# A minibinder for ribokinase

Our target was ribokinase from Bacilli.

Target sequence: MKKIAVIGSISKDFVVTTEQIPNQGETVVGKRFRTFFGGKGANQAIALSRAGVEVFMLGAVGDDALGTDLIHNLEYHHIDCEMVSTLKDVSSGSAHIQIMNGDNRIVIVPGANDLISISDVEAHYEKLKQMDMVVLQNEIPMETICAVIDFCVKNQIPVLYNPAPAKEIPESYIDKVSYLTPNEHEFNILFQNQELSEVLRKYPNKLIVTLGDRGAIFYDGKNEIMVSAREIASIVDTTGAGDTFNGFLAKGIMDGGSIKQSVQLGNVAAGLAIQTEGAQDGIPIYEKVKALL

Starting binder: NDNRTPEQRERDEEFFAFMLWQLREALREYQAALGTASPEELAEMRRELQQFVSVLKFYAKFFRIRNEADLRELAELEAAVNQ

Structure prediction before any mutation:
Amino acid sequence: MKKIAVIGSISKDFVVTTEQIPNQGETVVGKRFRTFFGGKGANQAIALSRAGVEVFMLGAVGDDALGTDLIHNLEYHHIDCEMVSTLKDVSSGSAHIQIMNGDNRIVIVPGANDLISISDVEAHYEKLKQMDMVVLQNEIPMETICAVIDFCVKNQIPVLYNPAPAKEIPESYIDKVSYLTPNEHEFNILFQNQELSEVLRKYPNKLIVTLGDRGAIFYDGKNEIMVSAREIASIVDTTGAGDTFNGFLAKGIMDGGSIKQSVQLGNVAAGLAIQTEGAQDGIPIYEKVKALL
Amino acid sequence: NDNRTPEQRERDEEFFAFMLWQLREALREYQAALGTASPEELAEMRRELQQFVSVLKFYAKFFRIRNEADLRELAELEAAVNQ
């Protein structure tokens, strides 16, 4: 069985849905308060686990009841949490989301996720050397992300880097990762609004740009390949669609599939996930995704 | 030390006020449910509120929130959650 380490964020989303967002000093009665497990790292780890991969999480939580719940959720999904630190006097990460009439306002409290250091990763290098792939996102310190990439290159471990949310990274690290999966916005930030076709040709079989309901595009060394998304009858919540896509993309690659086949797997999985509220609850099991190919 | 610009400090105060409003709304929903929700649902809601309070207390300390009215309201909401 292939072993994948996910190095990234673990958090909880606190969500309120209202008719309007209040101004300072104004009171508006909320329609619904909900919480969801989140964090791009945790979401991608769960997607990988439901895809049938042996998953190891490297991350951090606070030493509070929230941190305990976050670890229990990962363990419920059969994720090895030996590399998850519990930090004293630190809150676990959280996202505070207001939803109103198609508008979202988000405040992020990184908490423990901002404290995942280079030395924390170094402490686990012997276990990380045993991994068939490392999966990264942009919700831990950039210096730690760069250190992980350097370690993986030195040890010939492929890296799937989902550069979400959009942040700048030194260009040399784009050369070092094995797969890079921005959406269009993240692509534009990373490549300073260069033409998509030009950049795709620079990164054959590496740069995979997600295009929402149009699917995803990459260059295979000969052709630009557009992999269309399936039409979805019921869209409930697109939160975490990218995380599900990345987990199943990694699964396809680790099974020895072509990038086209692996993107198809990710598209179908993401399409299933968005039919359920929350980033994690709708993530399908592998057999369900495969049946729809 | 606090190396933030005045603009960054004001933004952090605004984010705190937003999260405080969110907690207030969540508490109202819990209070409205006291007569109708099951004991299990109420216990879960209360646990989530306690987690939310802990996040705001961390935020207030870490970002050195200074708005006295907001800090006083957090203390009042915490007391309401824990009674």

Every structure and outcome here was computed rather than measured, with effects judged from predicted interfaces.

## Along the first helix

We began with Trp21Met+Gln22Leu in the binder. Trp21 lay against target Val16, Thr18, Pro22 and Gln98, while Gln22 hydrogen-bonded to target His96 and the backbone of Phe14 and Ile97. Placed in the starting design, the pair shifted predicted binding sharply for the worse. No reliable pose emerged, so the contacts could not say why.

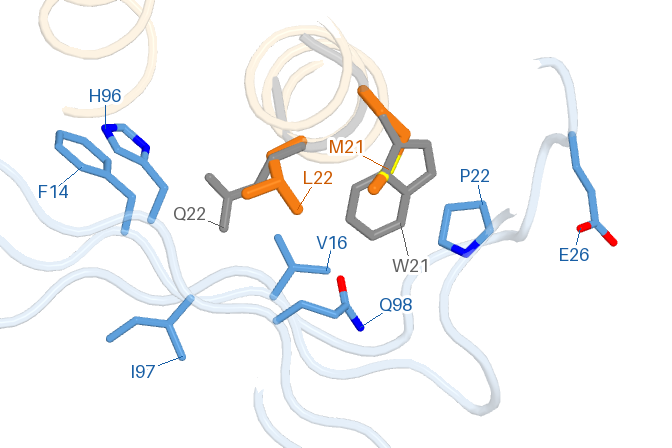
Trp21Met+Gln22Leu on the earlier pose near target Val16, His96 and Gln98, with old side chains gray, new ones orange and target residues blue. Throughout, dashed lines are the polar contacts of just the one model drawn; some don't hold up in repeat predictions, and the text doesn't count them.

Next came Glu25Lys+Glu29Arg. These glutamates hydrogen-bonded to the target backbone at Gly30 and Phe33, respectively. Following the mutations, the modelled complex showed greatly impaired binding and no dependable pose. Perhaps the added positive charge sat badly near target Lys31 and Arg32.

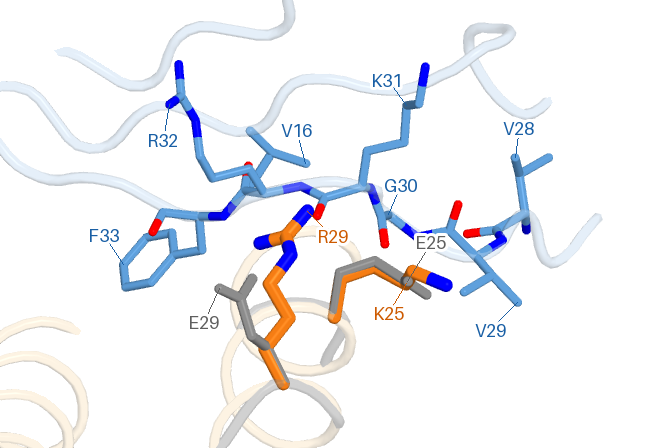
Glu25Lys+Glu29Arg on the earlier pose, beside target Gly30, Lys31, Arg32 and Phe33.

Trp21Met+Asp70Leu paired the tryptophan over target Thr18 and Gln98 with a third-helix aspartate that had no lasting target contact. Against the working design, still the original, this was predicted to be a far poorer binder. Its placement was uncertain; losing the broad indole ring was the likelier cause, though neither mutation was tested alone.

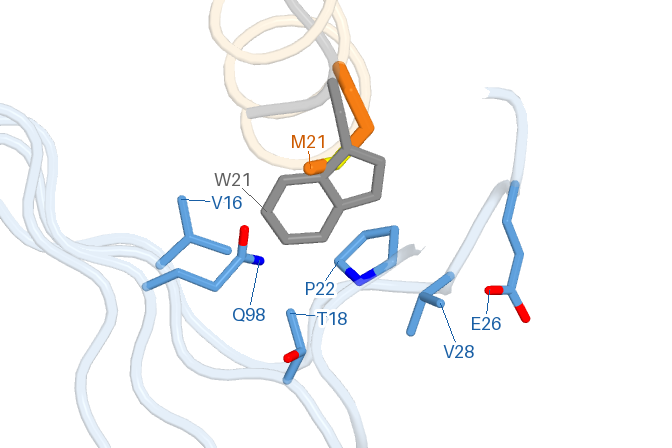
Trp21Met near target Val16, Thr18, Pro22 and Gln98.

## Across both contact helices

In Phe15Gln+Gln51Glu, the old phenylalanine touched target Val107, and the old glutamine hydrogen-bonded to target Lys12 and Asp69. The prediction flagged this pair as probably tighter, and it became the working design. Gln15 still touched Val107. Glu51 formed a salt bridge with Lys12, which may have outweighed the nearby like charge of Asp69 and some lost first-helix contacts.

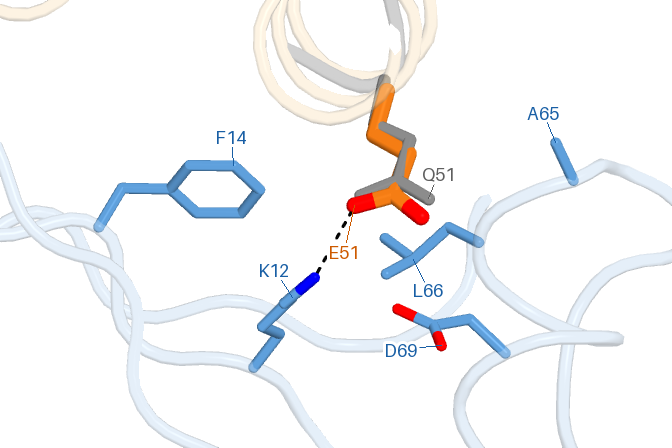
Gln51Glu among target Lys12, Leu66 and Asp69.

The next trial was Ala26Asn+Tyr59His, where the alanine rested on target Phe33 and the tyrosine on target Val109. The variant was computed to be strongly affinity-lowering. It had no trustworthy pose, but more polar side chains plausibly suited these hydrophobic partners poorly.

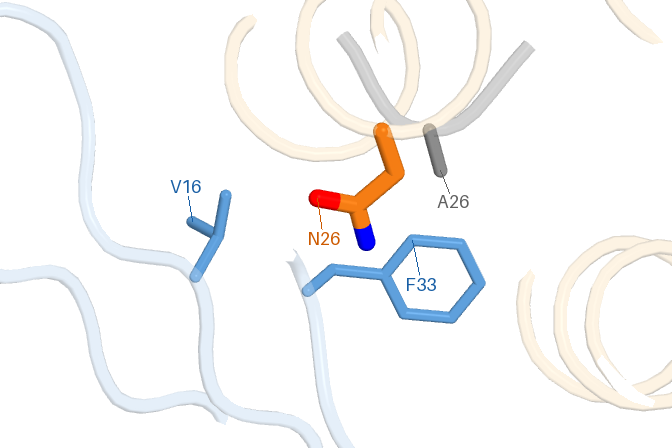
Ala26Asn beside target Val16 and Phe33.

Gln22Leu+Val55His changed the glutamine bonded to the target's strands and a valine that only grazed target Ser94, His96, Val109 and their neighbours. The expected effect was much weaker binding. The binder found no convincing position, possibly because histidine was too bulky or polar for the valine's space.

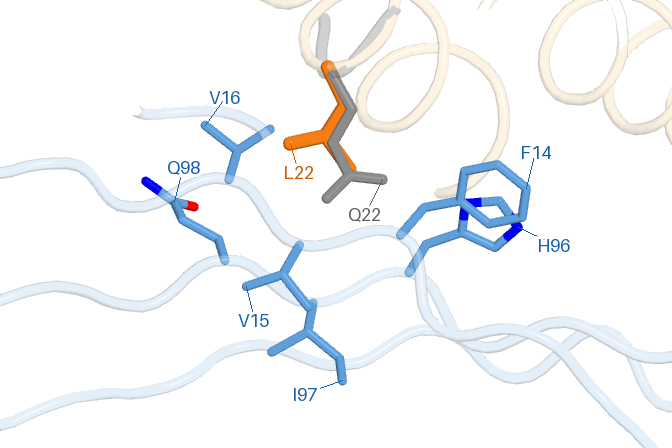
Gln22Leu on the earlier pose, near target Phe14, Val16, His96 and Ile97.

Then came Glu29Val+Glu51Leu. Glu29 hydrogen-bonded to the backbone of target Arg32 and Phe33, and Glu51 paired with target Lys12, close to Asp69. In the working design, these mutations shifted predicted binding favorably, and both were kept.

Val29 still lay against target Lys31, Arg32 and Phe33, and Leu51 nestled against target Phe14, Ala65 and Leu66. Binder Glu48 took over the salt bridge to Lys12, while binder Gln22 traded its bond to target Phe14 for one to Gln98. So the leucine may have added hydrophobic burial and relieved repulsion without leaving the lysine unpaired, although the valine could share the credit.

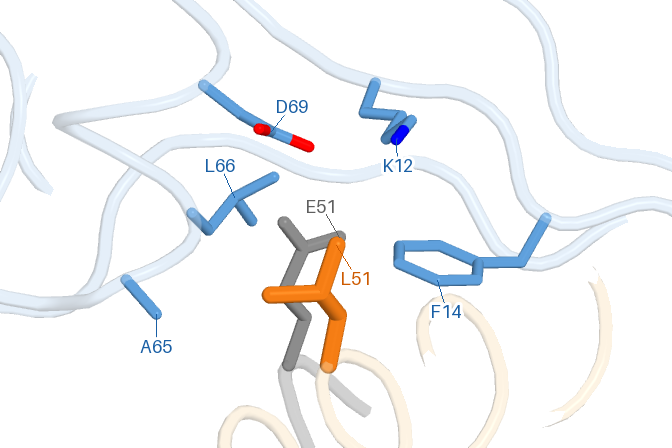
Glu51Leu among target Lys12, Phe14, Ala65, Leu66 and Asp69.

## Around target Phe33 and the loops

Ala26Gly+Phe58Trp altered the alanine on target Phe33 and the phenylalanine on the target loop at Val90 and Ser91. Afterward, the complex showed essentially unchanged predicted binding, and the pair was left behind. Trp58 added a hydrogen bond to the backbone of target Asp89 and reached Val109, while Gly26 scarcely met Phe33. Gains and losses may have cancelled.

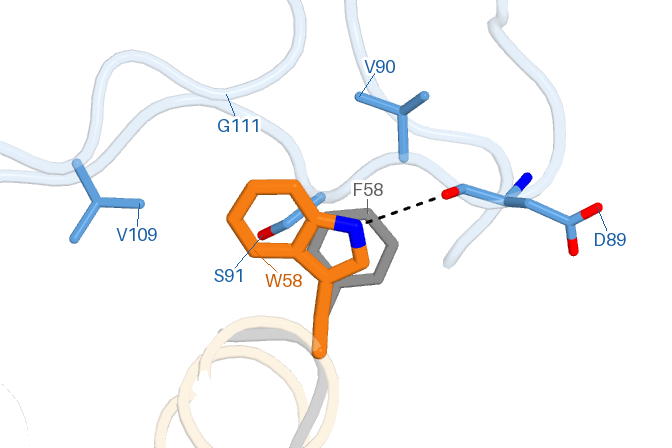
Phe58Trp beside target Asp89, Val90, Ser91 and Val109.

With Glu25Leu+Glu48Asp, we came to glutamates that formed salt bridges with target Lys31 and Lys12, respectively. The binder was predicted to be about as good as before, so the working design stood. Leu25 exchanged its salt bridge for contact with target Val16, and Asp48 kept the bonds to target Lys12 and Thr35. A shorter acid apparently sufficed.

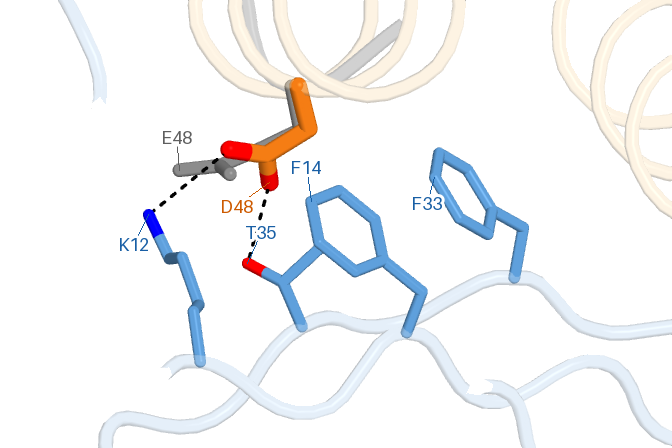
Glu48Asp near target Lys12, Phe33 and Thr35.

Gln15Lys+Ala26Tyr replaced residues touching target Val107 and Phe33, respectively. This pair was flagged in the prediction as probably far looser. Both new residues kept those partners, but binder Val29 lost its hold on target Arg32 and Phe33, suggesting that the tyrosine crowded its neighbour away.

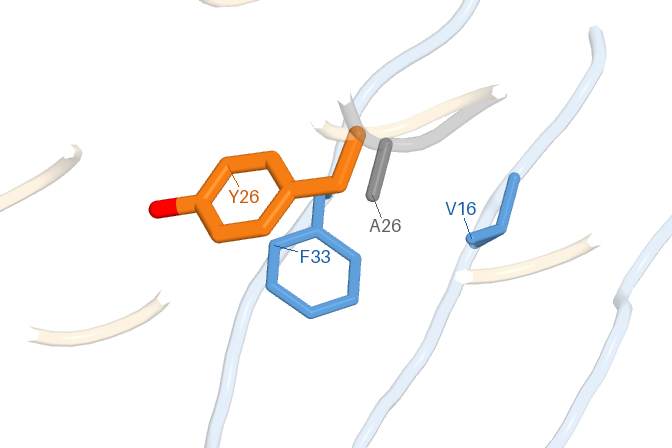
Ala26Tyr beside target Val16 and Phe33.

Val29Glu+Glu48Asn changed the valine lying along target Lys31 to Phe33 and the glutamate paired with target Lys12. The modelling marked it as strongly affinity-lowering. Glu29 regained its backbone hydrogen bonds, and Asn48 hydrogen-bonded to target Lys12 and Thr35, but the salt bridge was gone. An unpaired lysine was a plausible cost, inseparable here from the loss of the valine.

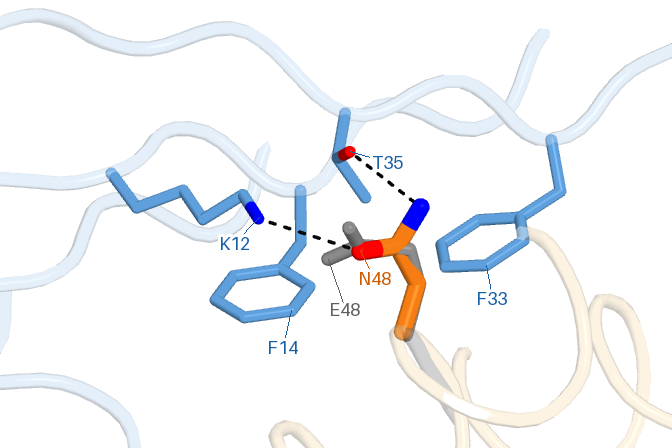
Glu48Asn near target Lys12, Phe33 and Thr35.

## Over the strands around target His96

In Gln15Glu+Met19Ala, the glutamine had touched target Val107, and the methionine had spanned target His96, Val107 and Val109. The predicted effect was that binding got much weaker. Glu15 still met Val107, but Ala19 made no lasting contact, probably leaving a hydrophobic patch uncovered.

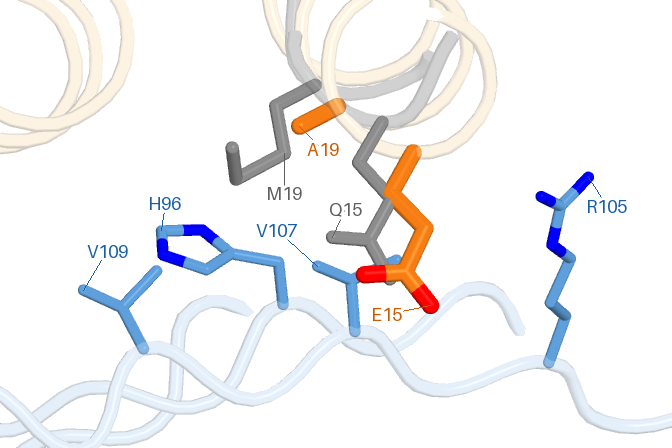
Gln15Glu+Met19Ala over target His96, Arg105, Val107 and Val109.

Phe18Tyr+Ala26Val involved the ring against target Gln98, Arg105 and Val107 and, again, the alanine on target Phe33. Introduced into the working design, it moved predicted binding far in the unfavorable direction. Both positions kept their partners, yet binder Val29 again came away from target Arg32 and Phe33. That repetition pointed to bulk at position 26, without clearing the new hydroxyl.

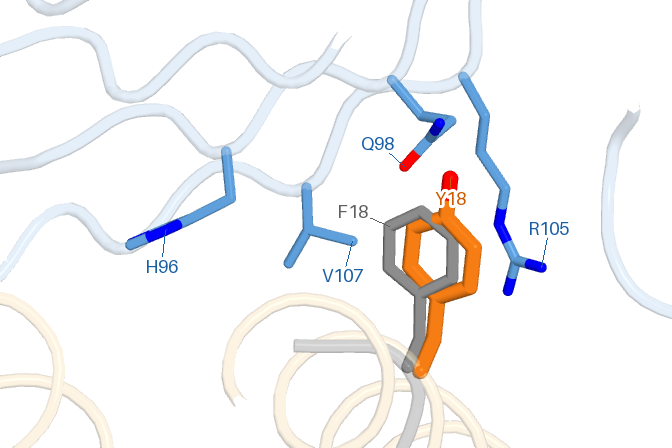
Phe18Tyr near target Gln98, Arg105 and Val107.

Next was Gln22Leu+Arg47His. Gln22 by now hydrogen-bonded to target Gln98 and the backbone of Ile97, and Arg47 formed a salt bridge with target Asp69. Following these mutations, the complex showed improved predicted binding, and this became the working design.

Leu22 settled against target Val16, His96, Ile97 and Gln98, while His47 held Asp69 through a hydrogen bond. Nonpolar packing may have repaid the lost polar bonds. We had seen the same leucine in far poorer variants, so those results probably reflected its companions, Trp21Met and Val55His, or the earlier surroundings.

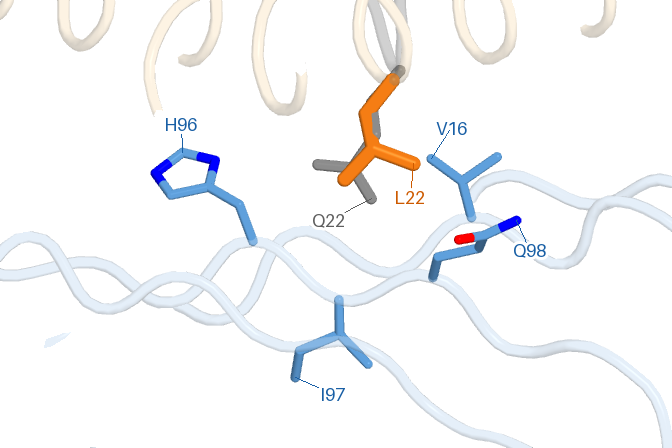
Gln22Leu among target Val16, His96, Ile97 and Gln98.

Leu22Phe+Glu25Ile changed that leucine on the target's strands and the glutamate paired with target Lys31. Against the working design, it was predicted to leave a much poorer binder. Phe22 lost target Val16, while Ile25 touched target Val16 and Val28 in place of the salt bridge. Since leucine had been tolerated at position 25, an ill-fitting ring at 22 seemed likelier, though isoleucine's branching could also have mattered.

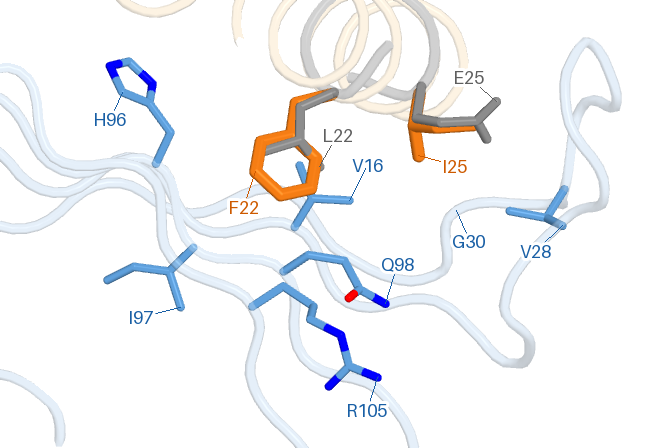
Leu22Phe+Glu25Ile near target Val16, Val28, His96 and Gln98.

Leu22Lys+Phe58Ala replaced the leucine over target Val16 and His96 and the ring on target Val90, Ser91 and Val109. The prediction flagged it as probably much looser, with no reliable pose. Burying a charge, removing an aromatic contact, or both could have been responsible.

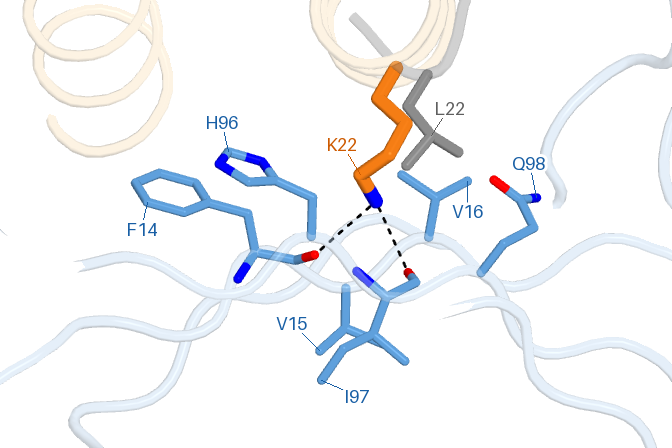
Leu22Lys near target Val16, His96, Ile97 and Gln98.

## The whole interface

The best design carried Phe15Gln+Gln22Leu+Glu29Val+Arg47His+Gln51Leu. It had a confidently modelled interface and was predicted to bind far better than the start.

Final binder: NDNRTPEQRERDEEQFAFMLWLLREALRVYQAALGTASPEELAEMRHELQLFVSVLKFYAKFFRIRNEADLRELAELEAAVNQ

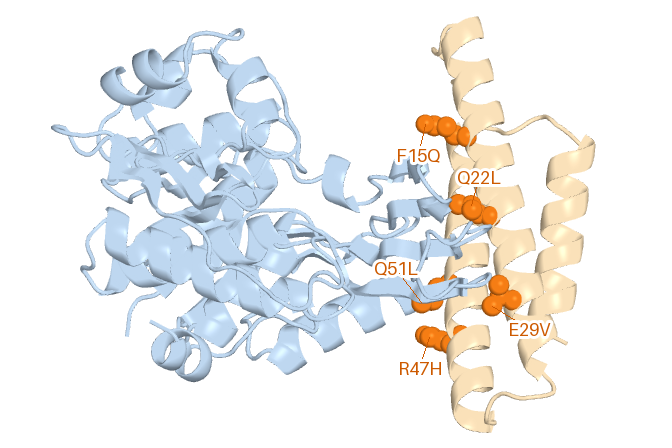
The final complex, with the target pale blue, the binder pale orange and side chains that differ from the start as orange spheres.

So what did this target want? The predictions favored a largely hydrophobic face across the binder's first two helices: aromatic rings at 18, 21 and 58, methionine at 19, leucines at 22 and 51, and valine at 29. Binder Val55, Tyr59 and the untested Leu49 and Phe52 completed that surface. Beside it, they favored an acid at 48 for target Lys12, and accepted histidine at 47 as a partner for target Asp69.

They disfavored variants with anything larger than alanine at binder position 26, smaller side chains at 19 or 21, phenylalanine or lysine at 22, histidine at 55 or 59, alanine at 58, or positive charges at both 25 and 29. Because the mutations came in pairs, each of these preferences remained an inference.